# An antibody Fv against a mycobacterial ESAT-6-like protein

The target was an ESAT-6-like protein from Mycobacteriaceae, and the binder was an antibody Fv. All structures and effects on binding described here came from computation, not experiment.

Target sequence: MSTDITVQFERTRQLAAELDAEAAKVKQILEEETALMADIGGMWSGTASEQFNQQYREWNKEADEEAQALDQLCAAVHAGIDTLNTTESDVAGMFT

Starting design: VH: QVQLQESGPGLVAPSQSLSITCTVSGFSLIAYNVNWVRQPPGKGLEWLGMIKSDGTTYYNSALKSRLSISKDNSKSQVFLKMNSLHTDDTARYYCARDQLTRMAYWGQGTTLTVSS VL: DIVLTQSPASLSASVGETVTITCRASGNIGWELAWYQQKQGKSPQLLVYYASILKDGVPSRFSGSGSGTQYSLKINSLQPDDFGSYYCQHLGYDSKTFGGGTKLEIK

Here is the predicted structure of the unmutated complex.
């Protein structure tokens, strides 16, 4: 019984760590895309393209929001694991 | 709370090696990049290099032969090592968190003096 | 690596004036440029990224512009809190070099 609970918590923590790693890869891709968009924007060296500047700013804001959402997702998964660990400990304490 | 804190030896003799540790809290090193920047007294900022979340490193090409950056994700630590020190390496050394190629969070820095 | 040349190296101005600091890149870096403010004894603080995007919480009297190889930071209506050093930075994927800095002093 307790060995199975320990194994499930360890597997859940491992899955959370894998999610963190996958989220980190997505953020790195966003970083590469952001850098590429900045390079493309610079090829229009004049300041005549106000609409491109506006679209680039909007894209950058959206990329930043997506990165923050990934942070929040990973944090929520870890917080949920911590809550489950606390709840299981509290419930076990009740059965004495 | 995102925090970075540098710690180092303070004083080192010329020709020796530097090792400075950046200890981070409030975020995971598998999710963010960390950069090293130094500032000699009364002078400007100099980027030294960075370690990406996946462990890939990039260095200032002028200093690359003397620099090594590594990390321990489980200890939340990033390490800067620099060989063959000379007095021009006297500076305040910063670590900073990099998100989407921008450095918004900085440590307070630690001073290294290279002197006999 | 990209070399960034800031000008002027130092600048004196009065409260209420408008100032412009320039940064020239050794090659085309597009929008890959940031601006920082550093007050004496403090860590640098990000003002502008991607040449023209103002970081949240930075006063709107700060503005960045430029692309390619020429960039500017403009500070309208200088306040006492604006005096200090300013640095441009290349926001490269694999290189993040700084300009030489501009010291903004009270006249």

Residues are numbered sequentially along each chain. H: and L: mark the antibody's heavy and light chains, and unprefixed residues belong to the target.

The starting Fv lay across a largely helical surface. In CDR-H3, H:Leu100 rested against Leu30, Glu31 and Asp64, while H:Arg102 formed a salt bridge with Asp64. H:Lys52 paired with Glu31, and H:Tyr32 hydrogen-bonded to Asp71. The light chain covered Ala38 and Tyr56 with L:Trp31 and L:Tyr50, and L:Ser52 hydrogen-bonded to Arg57. Like charges met where H:Asp98 approached Glu31 and L:Glu32 approached Asp39.

Each mutant was made from, and compared with, the incumbent, meaning the best design so far.

## 1. H:R102K

H:R102K was predicted to leave the stability of the complex essentially unchanged. Lysine kept the salt bridge that arginine had made from CDR-H3 to Asp64, suggesting that either cation could serve this carboxylate. Arginine was retained.

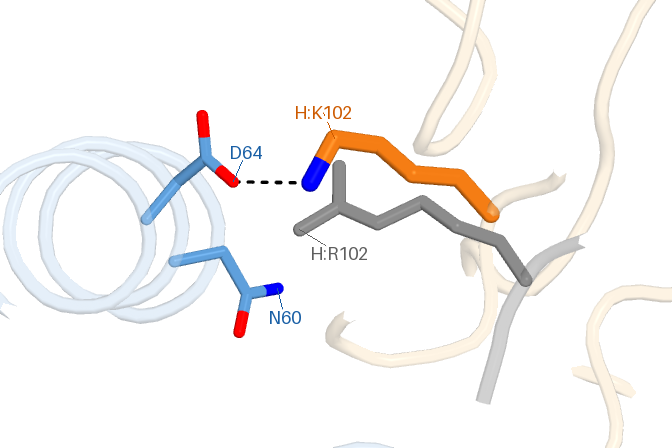
H:R102K is shown near Asn60 and Asp64, with the old side chain gray, the new one orange and target residues blue. Dashes in these pictures mark polar contacts in a single prediction; the text follows the consensus of the predictions, so the two can differ.

## 2. H:Y32F/H:D54N

The pair H:Y32F/H:D54N had no appreciable predicted effect on stability and was not adopted. Phenylalanine in CDR-H1 still lay against Asp71 but lacked the hydroxyl for a hydrogen bond, which was apparently dispensable. In CDR-H2, H:Asn54 only grazed Gln28, as the aspartate had.

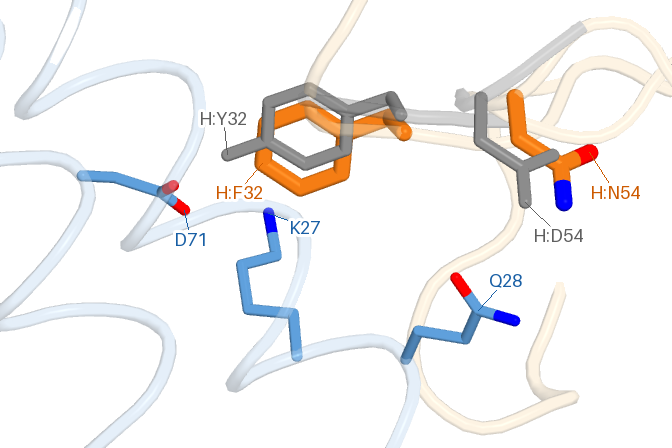
H:Y32F/H:D54N is shown with Lys27, Gln28 and Asp71.

## 3. L:E32Y

L:E32Y was predicted to destabilize the complex. The CDR-L1 glutamate had touched Ala38 and sat close to Asp39, so removing its charge might have relieved a repulsion. The mutant could not be placed reliably on the target, however. The ring may have been too bulky, but no contacts were available to check this, and glutamate stayed.

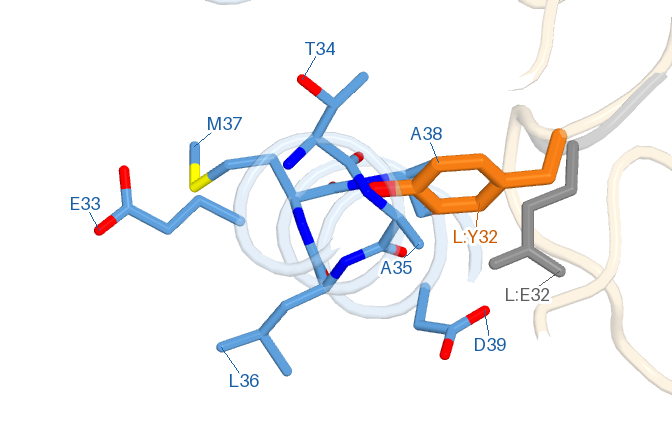
L:E32Y is overlaid on the earlier design's pose, near Thr34, Ala38 and Asp39.

## 4. L:Y49E

The framework mutation L:Y49E was predicted to destabilize the complex and was discarded. The tyrosine had only brushed Asn60, and the mutant's binding mode was uncertain, so contacts did not explain the loss. An added negative charge may have been unwelcome near this acid-rich surface.

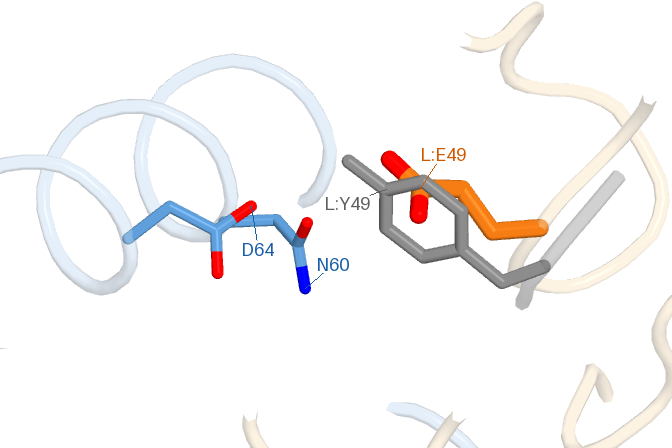
L:Y49E is shown with Asn60 and Asp64.

## 5. H:Y32F/H:L100E/L:G30R/L:I53L

Together, H:Y32F/H:L100E/L:G30R/L:I53L were predicted to destabilize the complex, and the incumbent stood. No dependable pose emerged. H:L100E was a plausible cause, since it put a carboxylate where leucine had fitted among Leu30, Glu31 and Asp64. Yet the mutant also introduced a long arginine at a glycine bordering Ala38 and Gly42, and reshaped the side chain against Arg57, so blame could not be assigned.

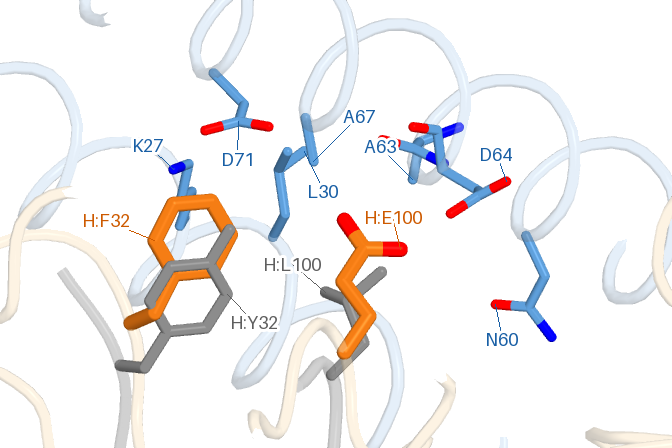
H:L100E and H:Y32F are shown with Lys27, Leu30, Asp64 and Asp71.

## 6. H:T101N/H:R102K/L:Y93D

With H:T101N/H:R102K/L:Y93D, predicted stability stayed about level. H:Thr101 and, in CDR-L3, L:Tyr93 had both leaned on Glu31. Their replacements made only glancing contacts, asparagine with Glu31 and Ala35 and aspartate with Ala35, while lysine again paired with Asp64. The lost packing seemed to matter little, and none of the mutations was kept.

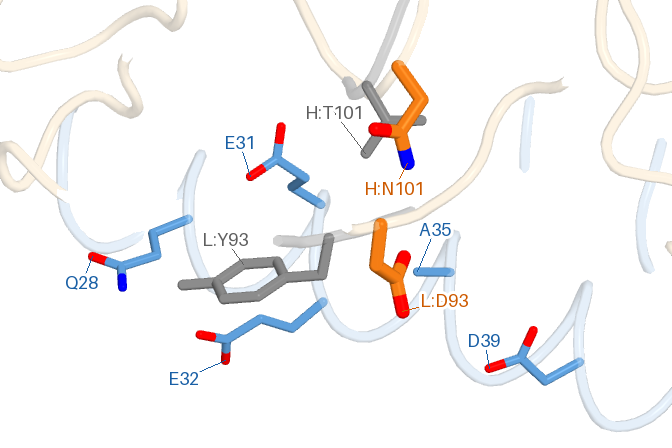
L:Y93D and H:T101N are shown with Glu31, Ala35 and Asp39.

## 7. H:Y32N

H:Y32N was predicted to stabilize the complex and became the incumbent. The smaller side chain gave up tyrosine's contacts with Asp71 and hydrogen-bonded to Lys27. Nearby, H:Arg97 gained a salt bridge with Asp71, and H:Gln99 hydrogen-bonded to Lys27 and met Ala67. Removing the large ring may have let these residues approach the target, something the similarly sized phenylalanine would not have allowed.

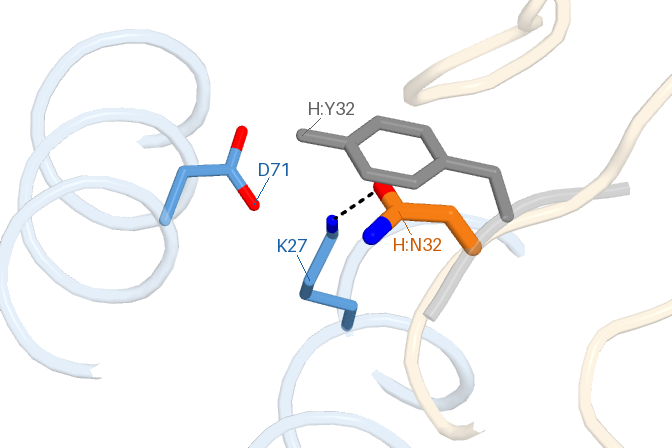
H:Y32N is shown with Lys27 and Asp71.

## 8. H:A31S

H:A31S was predicted to be roughly neutral. Like alanine, serine at this CDR-H1 position touched Ala24 and made a backbone hydrogen bond to Lys27. It also reached Ala23, but its hydroxyl found no evident partner, and alanine remained.

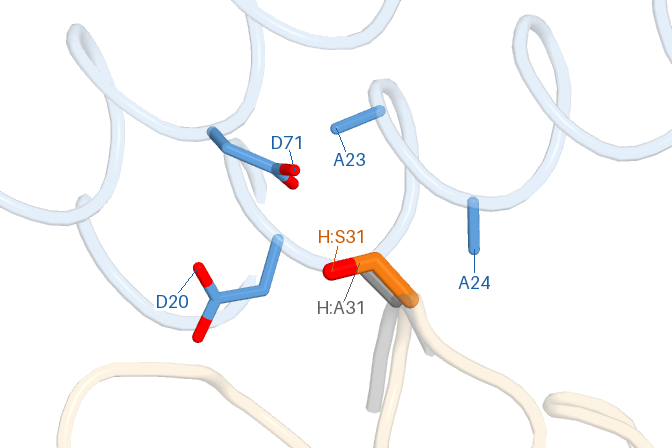
H:A31S is shown with Asp20, Ala23 and Ala24.

## 9. H:N32R/L:W31S/L:I53Y

The combination H:N32R/L:W31S/L:I53Y was predicted to destabilize the complex severely and was rejected. Its pose was unresolved, leaving only the old contacts as a guide. Arginine put a positive charge where asparagine had bonded to Lys27. Serine could hardly cover Gly41, Phe52, Asn53 and Tyr56 as tryptophan had, and tyrosine added bulk by Arg57 and Asn60. Any of these could have contributed.

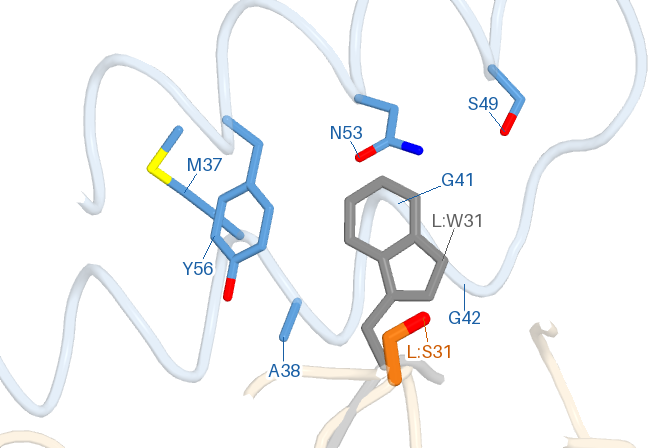
L:W31S is overlaid on the earlier design's pose, near Gly41, Asn53 and Tyr56.

## 10. H:A31S/H:N32H/H:N33Y/L:W31N

A large destabilization was predicted for H:A31S/H:N32H/H:N33Y/L:W31N, which was set aside without a credible pose. H:A31S alone had been neutral. Of the others, histidine altered the partner of Lys27, tyrosine enlarged a residue at the edge of Glu31, and asparagine replaced tryptophan's broad nonpolar face with a small polar group. Their effects could not be separated.

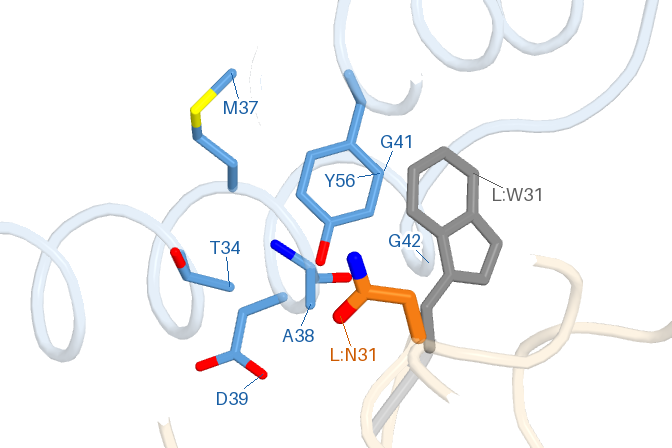
L:W31N is overlaid on the earlier design's pose, near Ala38, Gly41 and Tyr56.

## 11. H:I30L/H:Q99Y/L:W31I

H:I30L/H:Q99Y/L:W31I was predicted to stabilize the complex, and all three mutations were carried forward. The Fv shifted on the target. In CDR-H3, H:Tyr99 lay along Lys27, Glu31 and Ala67 and hydrogen-bonded to the Lys27 backbone, covering more than glutamine had. L:Ile31 left Gly41 and Phe52, kept Asn53 and Tyr56, and reached Arg57. H:Leu30 remained peripheral, just reaching Ala24.

The salt bridges from H:Lys52 to Glu31 and from H:Arg97 to Asp71 disappeared, while the H:Leu100 backbone gained a hydrogen bond to Glu31. A closer fit may have outweighed the lost ion pairs, though no single mutation could be credited. Tryptophan was evidently replaceable, perhaps because isoleucine, unlike serine or asparagine, remained hydrophobic.

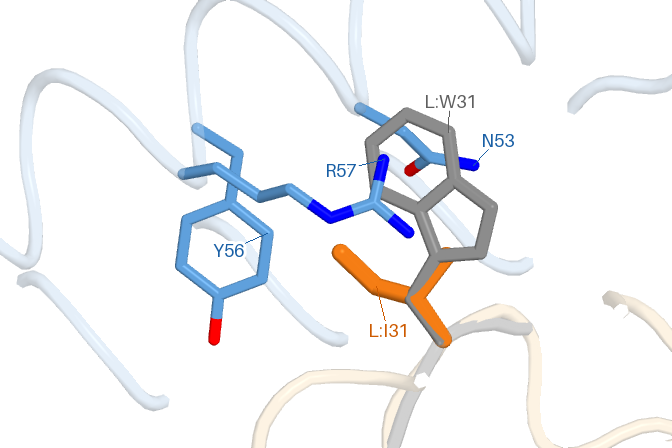
L:W31I is shown with Asn53, Tyr56 and Arg57, with the old binder laid onto the new pose.

## 12. H:L30R/H:L100V/L:Y49T/L:Y93F

For H:L30R/H:L100V/L:Y49T/L:Y93F, the prediction was a sharply destabilized complex. The mutant had no trustworthy pose and was dropped. H:Leu100 had fitted among Leu30, Glu31, Ala63 and Asp64, a space that the shorter valine might not fill. The other positions had made lighter contact, with Ala24, with Asn60 and Lys61, and with Ala35 respectively, but could not be excluded.

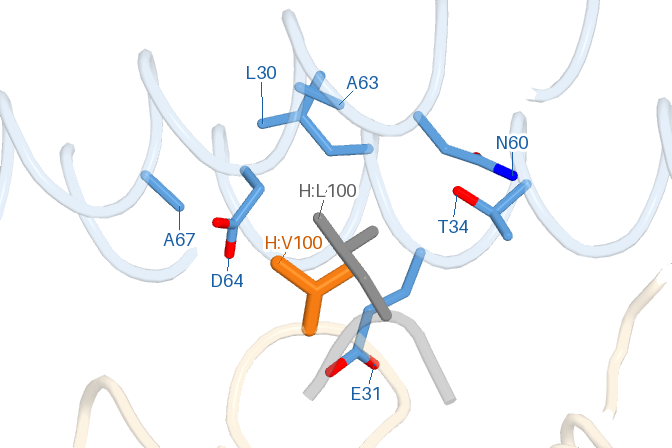
H:L100V is shown with Leu30, Glu31, Ala63 and Asp64.

## 13. H:A31V/H:S53R/H:R102P/L:I53S

H:A31V/H:S53R/H:R102P/L:I53S was predicted to destabilize the complex greatly, so the incumbent stayed. With no reliable structure, the causes remained conjectural. Proline could not reproduce arginine's bonds to Asp64 and Asn60, and might have distorted CDR-H3. Valine and arginine enlarged small residues facing Ala24, Lys27 and Gln28, while serine removed nonpolar surface from beside Arg57 and Lys61.

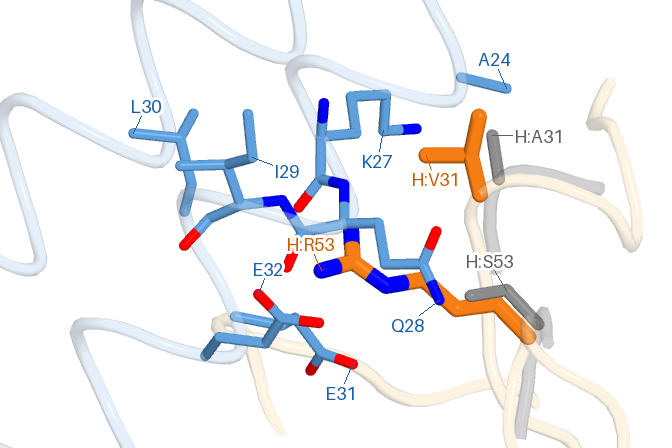
H:A31V and H:S53R are overlaid on the earlier design's pose, near Ala24, Lys27 and Gln28.

## 14. H:T101S/L:Y50I/L:S52D/L:Y93S

The mutant H:T101S/L:Y50I/L:S52D/L:Y93S was predicted to stabilize the complex and became the incumbent. In CDR-L2, L:Asp52 turned a hydrogen bond with Arg57 into a salt bridge. L:Ile50 still rested on Tyr56 and Asn60 but lost tyrosine's hydrogen bonds. Tyr56 instead bonded to L:Glu32 and to H:Ser101, whose predecessor had only skimmed Glu31 and Thr34. L:Ser93 left Ala35 for slight contact with Asp39.

Charge pairing at Arg57 and better polar access to Tyr56 were both plausible sources of the gain, but neither was tested alone.

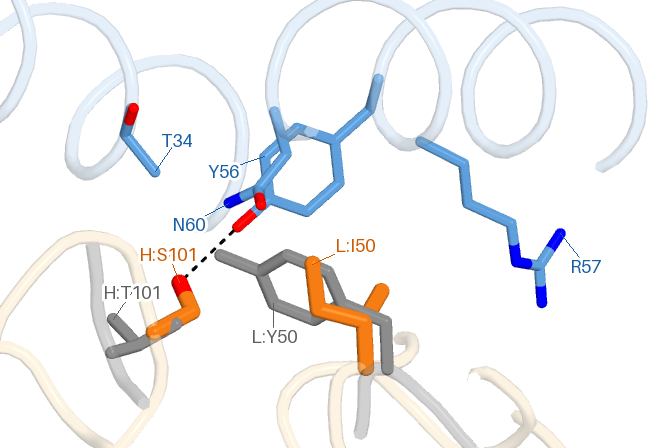
L:Y50I and H:T101S are shown with Thr34, Tyr56, Arg57 and Asn60.

## 15. H:D98K

H:D98K was predicted neither to stabilize nor to destabilize the complex appreciably. This charge reversal in CDR-H3 replaced an apparent repulsion from Glu31 with a salt bridge. H:Lys52 also paired with Glu32, and a hydrogen bond to Asn60 passed from the H:Leu100 backbone to H:Ser101. The cost of stripping water from the charges may have offset their attraction. Aspartate was retained.

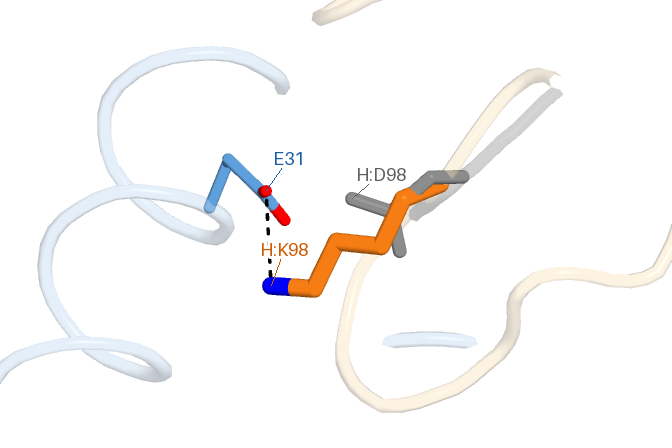
H:D98K is shown with Glu31.

## 16. H:D54S/H:Y99L/L:N28D/L:D52N

H:D54S/H:Y99L/L:N28D/L:D52N was predicted to destabilize the complex and was not kept. H:Leu99 touched only Glu31, losing tyrosine's hold on Lys27 and Ala67. L:Asn52 reduced the Arg57 salt bridge to a hydrogen bond and packing. L:Asp28 lost the asparagine's hydrogen bond to the Gly42 backbone, and H:Ser54 no longer reached Gln28. New contacts from H:Leu100 to Glu31 and from L:Ile50 to Arg57 apparently did not compensate for the combined losses.

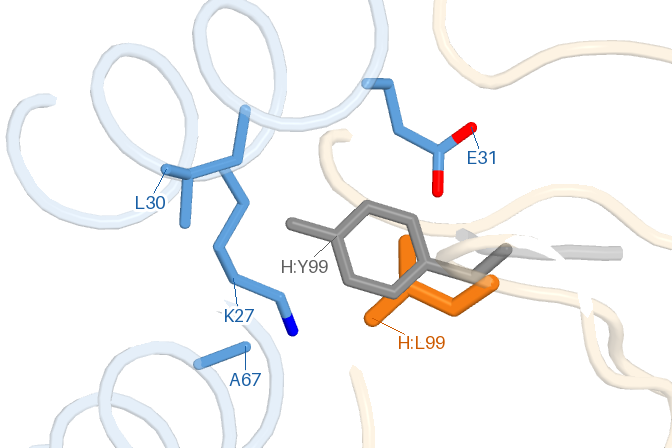
H:Y99L is shown with Lys27, Leu30, Glu31 and Ala67.

## 17. H:N32H/H:S53A

H:N32H/H:S53A was predicted to stabilize the complex, and both mutations were adopted. H:Asn32 had by then drifted to marginal contact with Lys27, and the longer histidine restored a hydrogen bond. In CDR-H2, alanine sat against Gln28, which serine had scarcely reached. Either change could have helped. Histidine had also appeared in mutant 10, where its companions or the earlier pose presumably accounted for the different result.

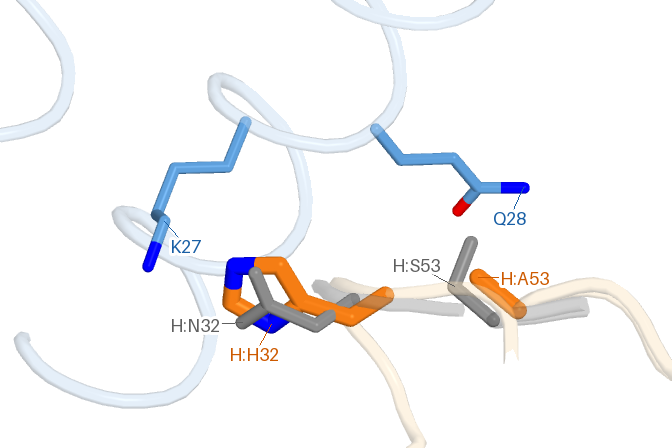
H:S53A/H:N32H is shown with Lys27 and Gln28.

## 18. H:A31S

In this background, H:A31S left predicted stability much as it was, and alanine was kept. Both residues contacted Ala24 and Lys27. The neighboring H:His32 lost its hydrogen bond to Lys27 without a clear penalty, suggesting that this bond alone was not decisive.

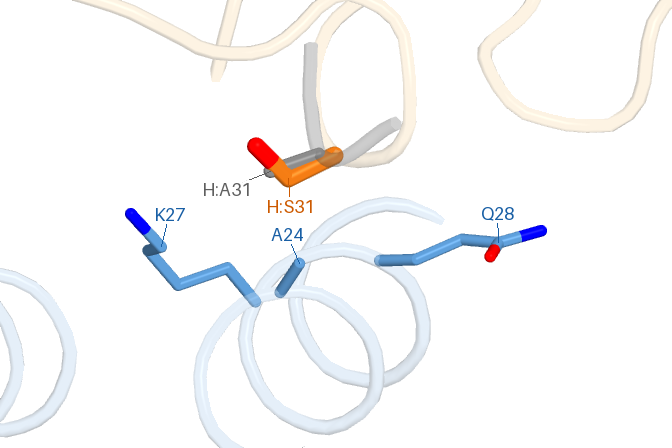
H:A31S is shown with Ala24, Lys27 and Gln28.

## The final design and what the target favored

The best design was mutant 17, which differed from the start by H:I30L/H:Y32H/H:S53A/H:Q99Y/H:T101S/L:W31I/L:Y50I/L:S52D/L:Y93S. It was predicted to form a far more stable complex than the starting Fv, with a confidently modelled interface.

Final design: VH: QVQLQESGPGLVAPSQSLSITCTVSGFSLLAHNVNWVRQPPGKGLEWLGMIKADGTTYYNSALKSRLSISKDNSKSQVFLKMNSLHTDDTARYYCARDYLSRMAYWGQGTTLTVSS VL: DIVLTQSPASLSASVGETVTITCRASGNIGIELAWYQQKQGKSPQLLVYIADILKDGVPSRFSGSGSGTQYSLKINSLQPDDFGSYYCQHLGSDSKTFGGGTKLEIK

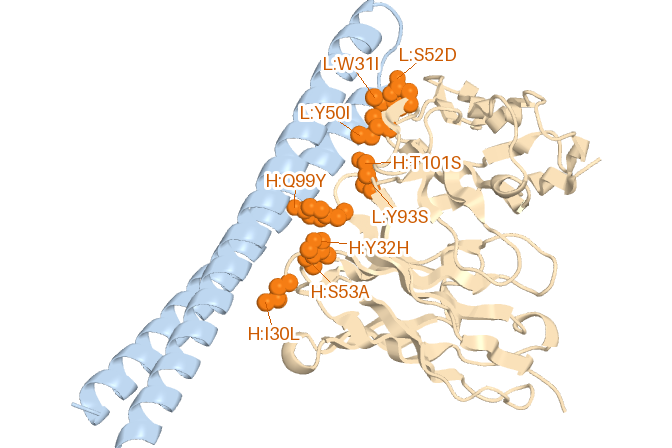
The final complex is shown with the target pale blue, the binder pale orange and the side chains that differ from the start as orange spheres.

The predictions favored an interface centered on CDR-H3, with an aromatic H:Tyr99 along Lys27, Glu31 and Ala67, H:Leu100 among Leu30, Thr34, Ala63 and Asp64, and a cation at H:102 for Asp64. Beside this core, they favored small residues at H:31 and H:53, facing Ala24 and Gln28, and asparagine or histidine at H:32 near Lys27.

Around Tyr56 and Arg57, the preferred design used isoleucines at L:31, L:50 and L:53 for packing, H:Ser101 and L:Glu32 for hydrogen bonds to Tyr56, and L:Asp52 to pair with Arg57. L:Asn28 bonded to the target's backbone at Trp44. Most of these preferences emerged from groups of mutations and were correspondingly tentative.

The predictions argued against tyrosine at L:32 and glutamate at L:49. Less directly, they discouraged shortening or charging H:Leu100, putting proline at H:102, or placing a small polar residue at L:31. An extra salt bridge to Glu31 brought no predicted benefit, so charge pairing appeared to be no substitute for a good overall fit.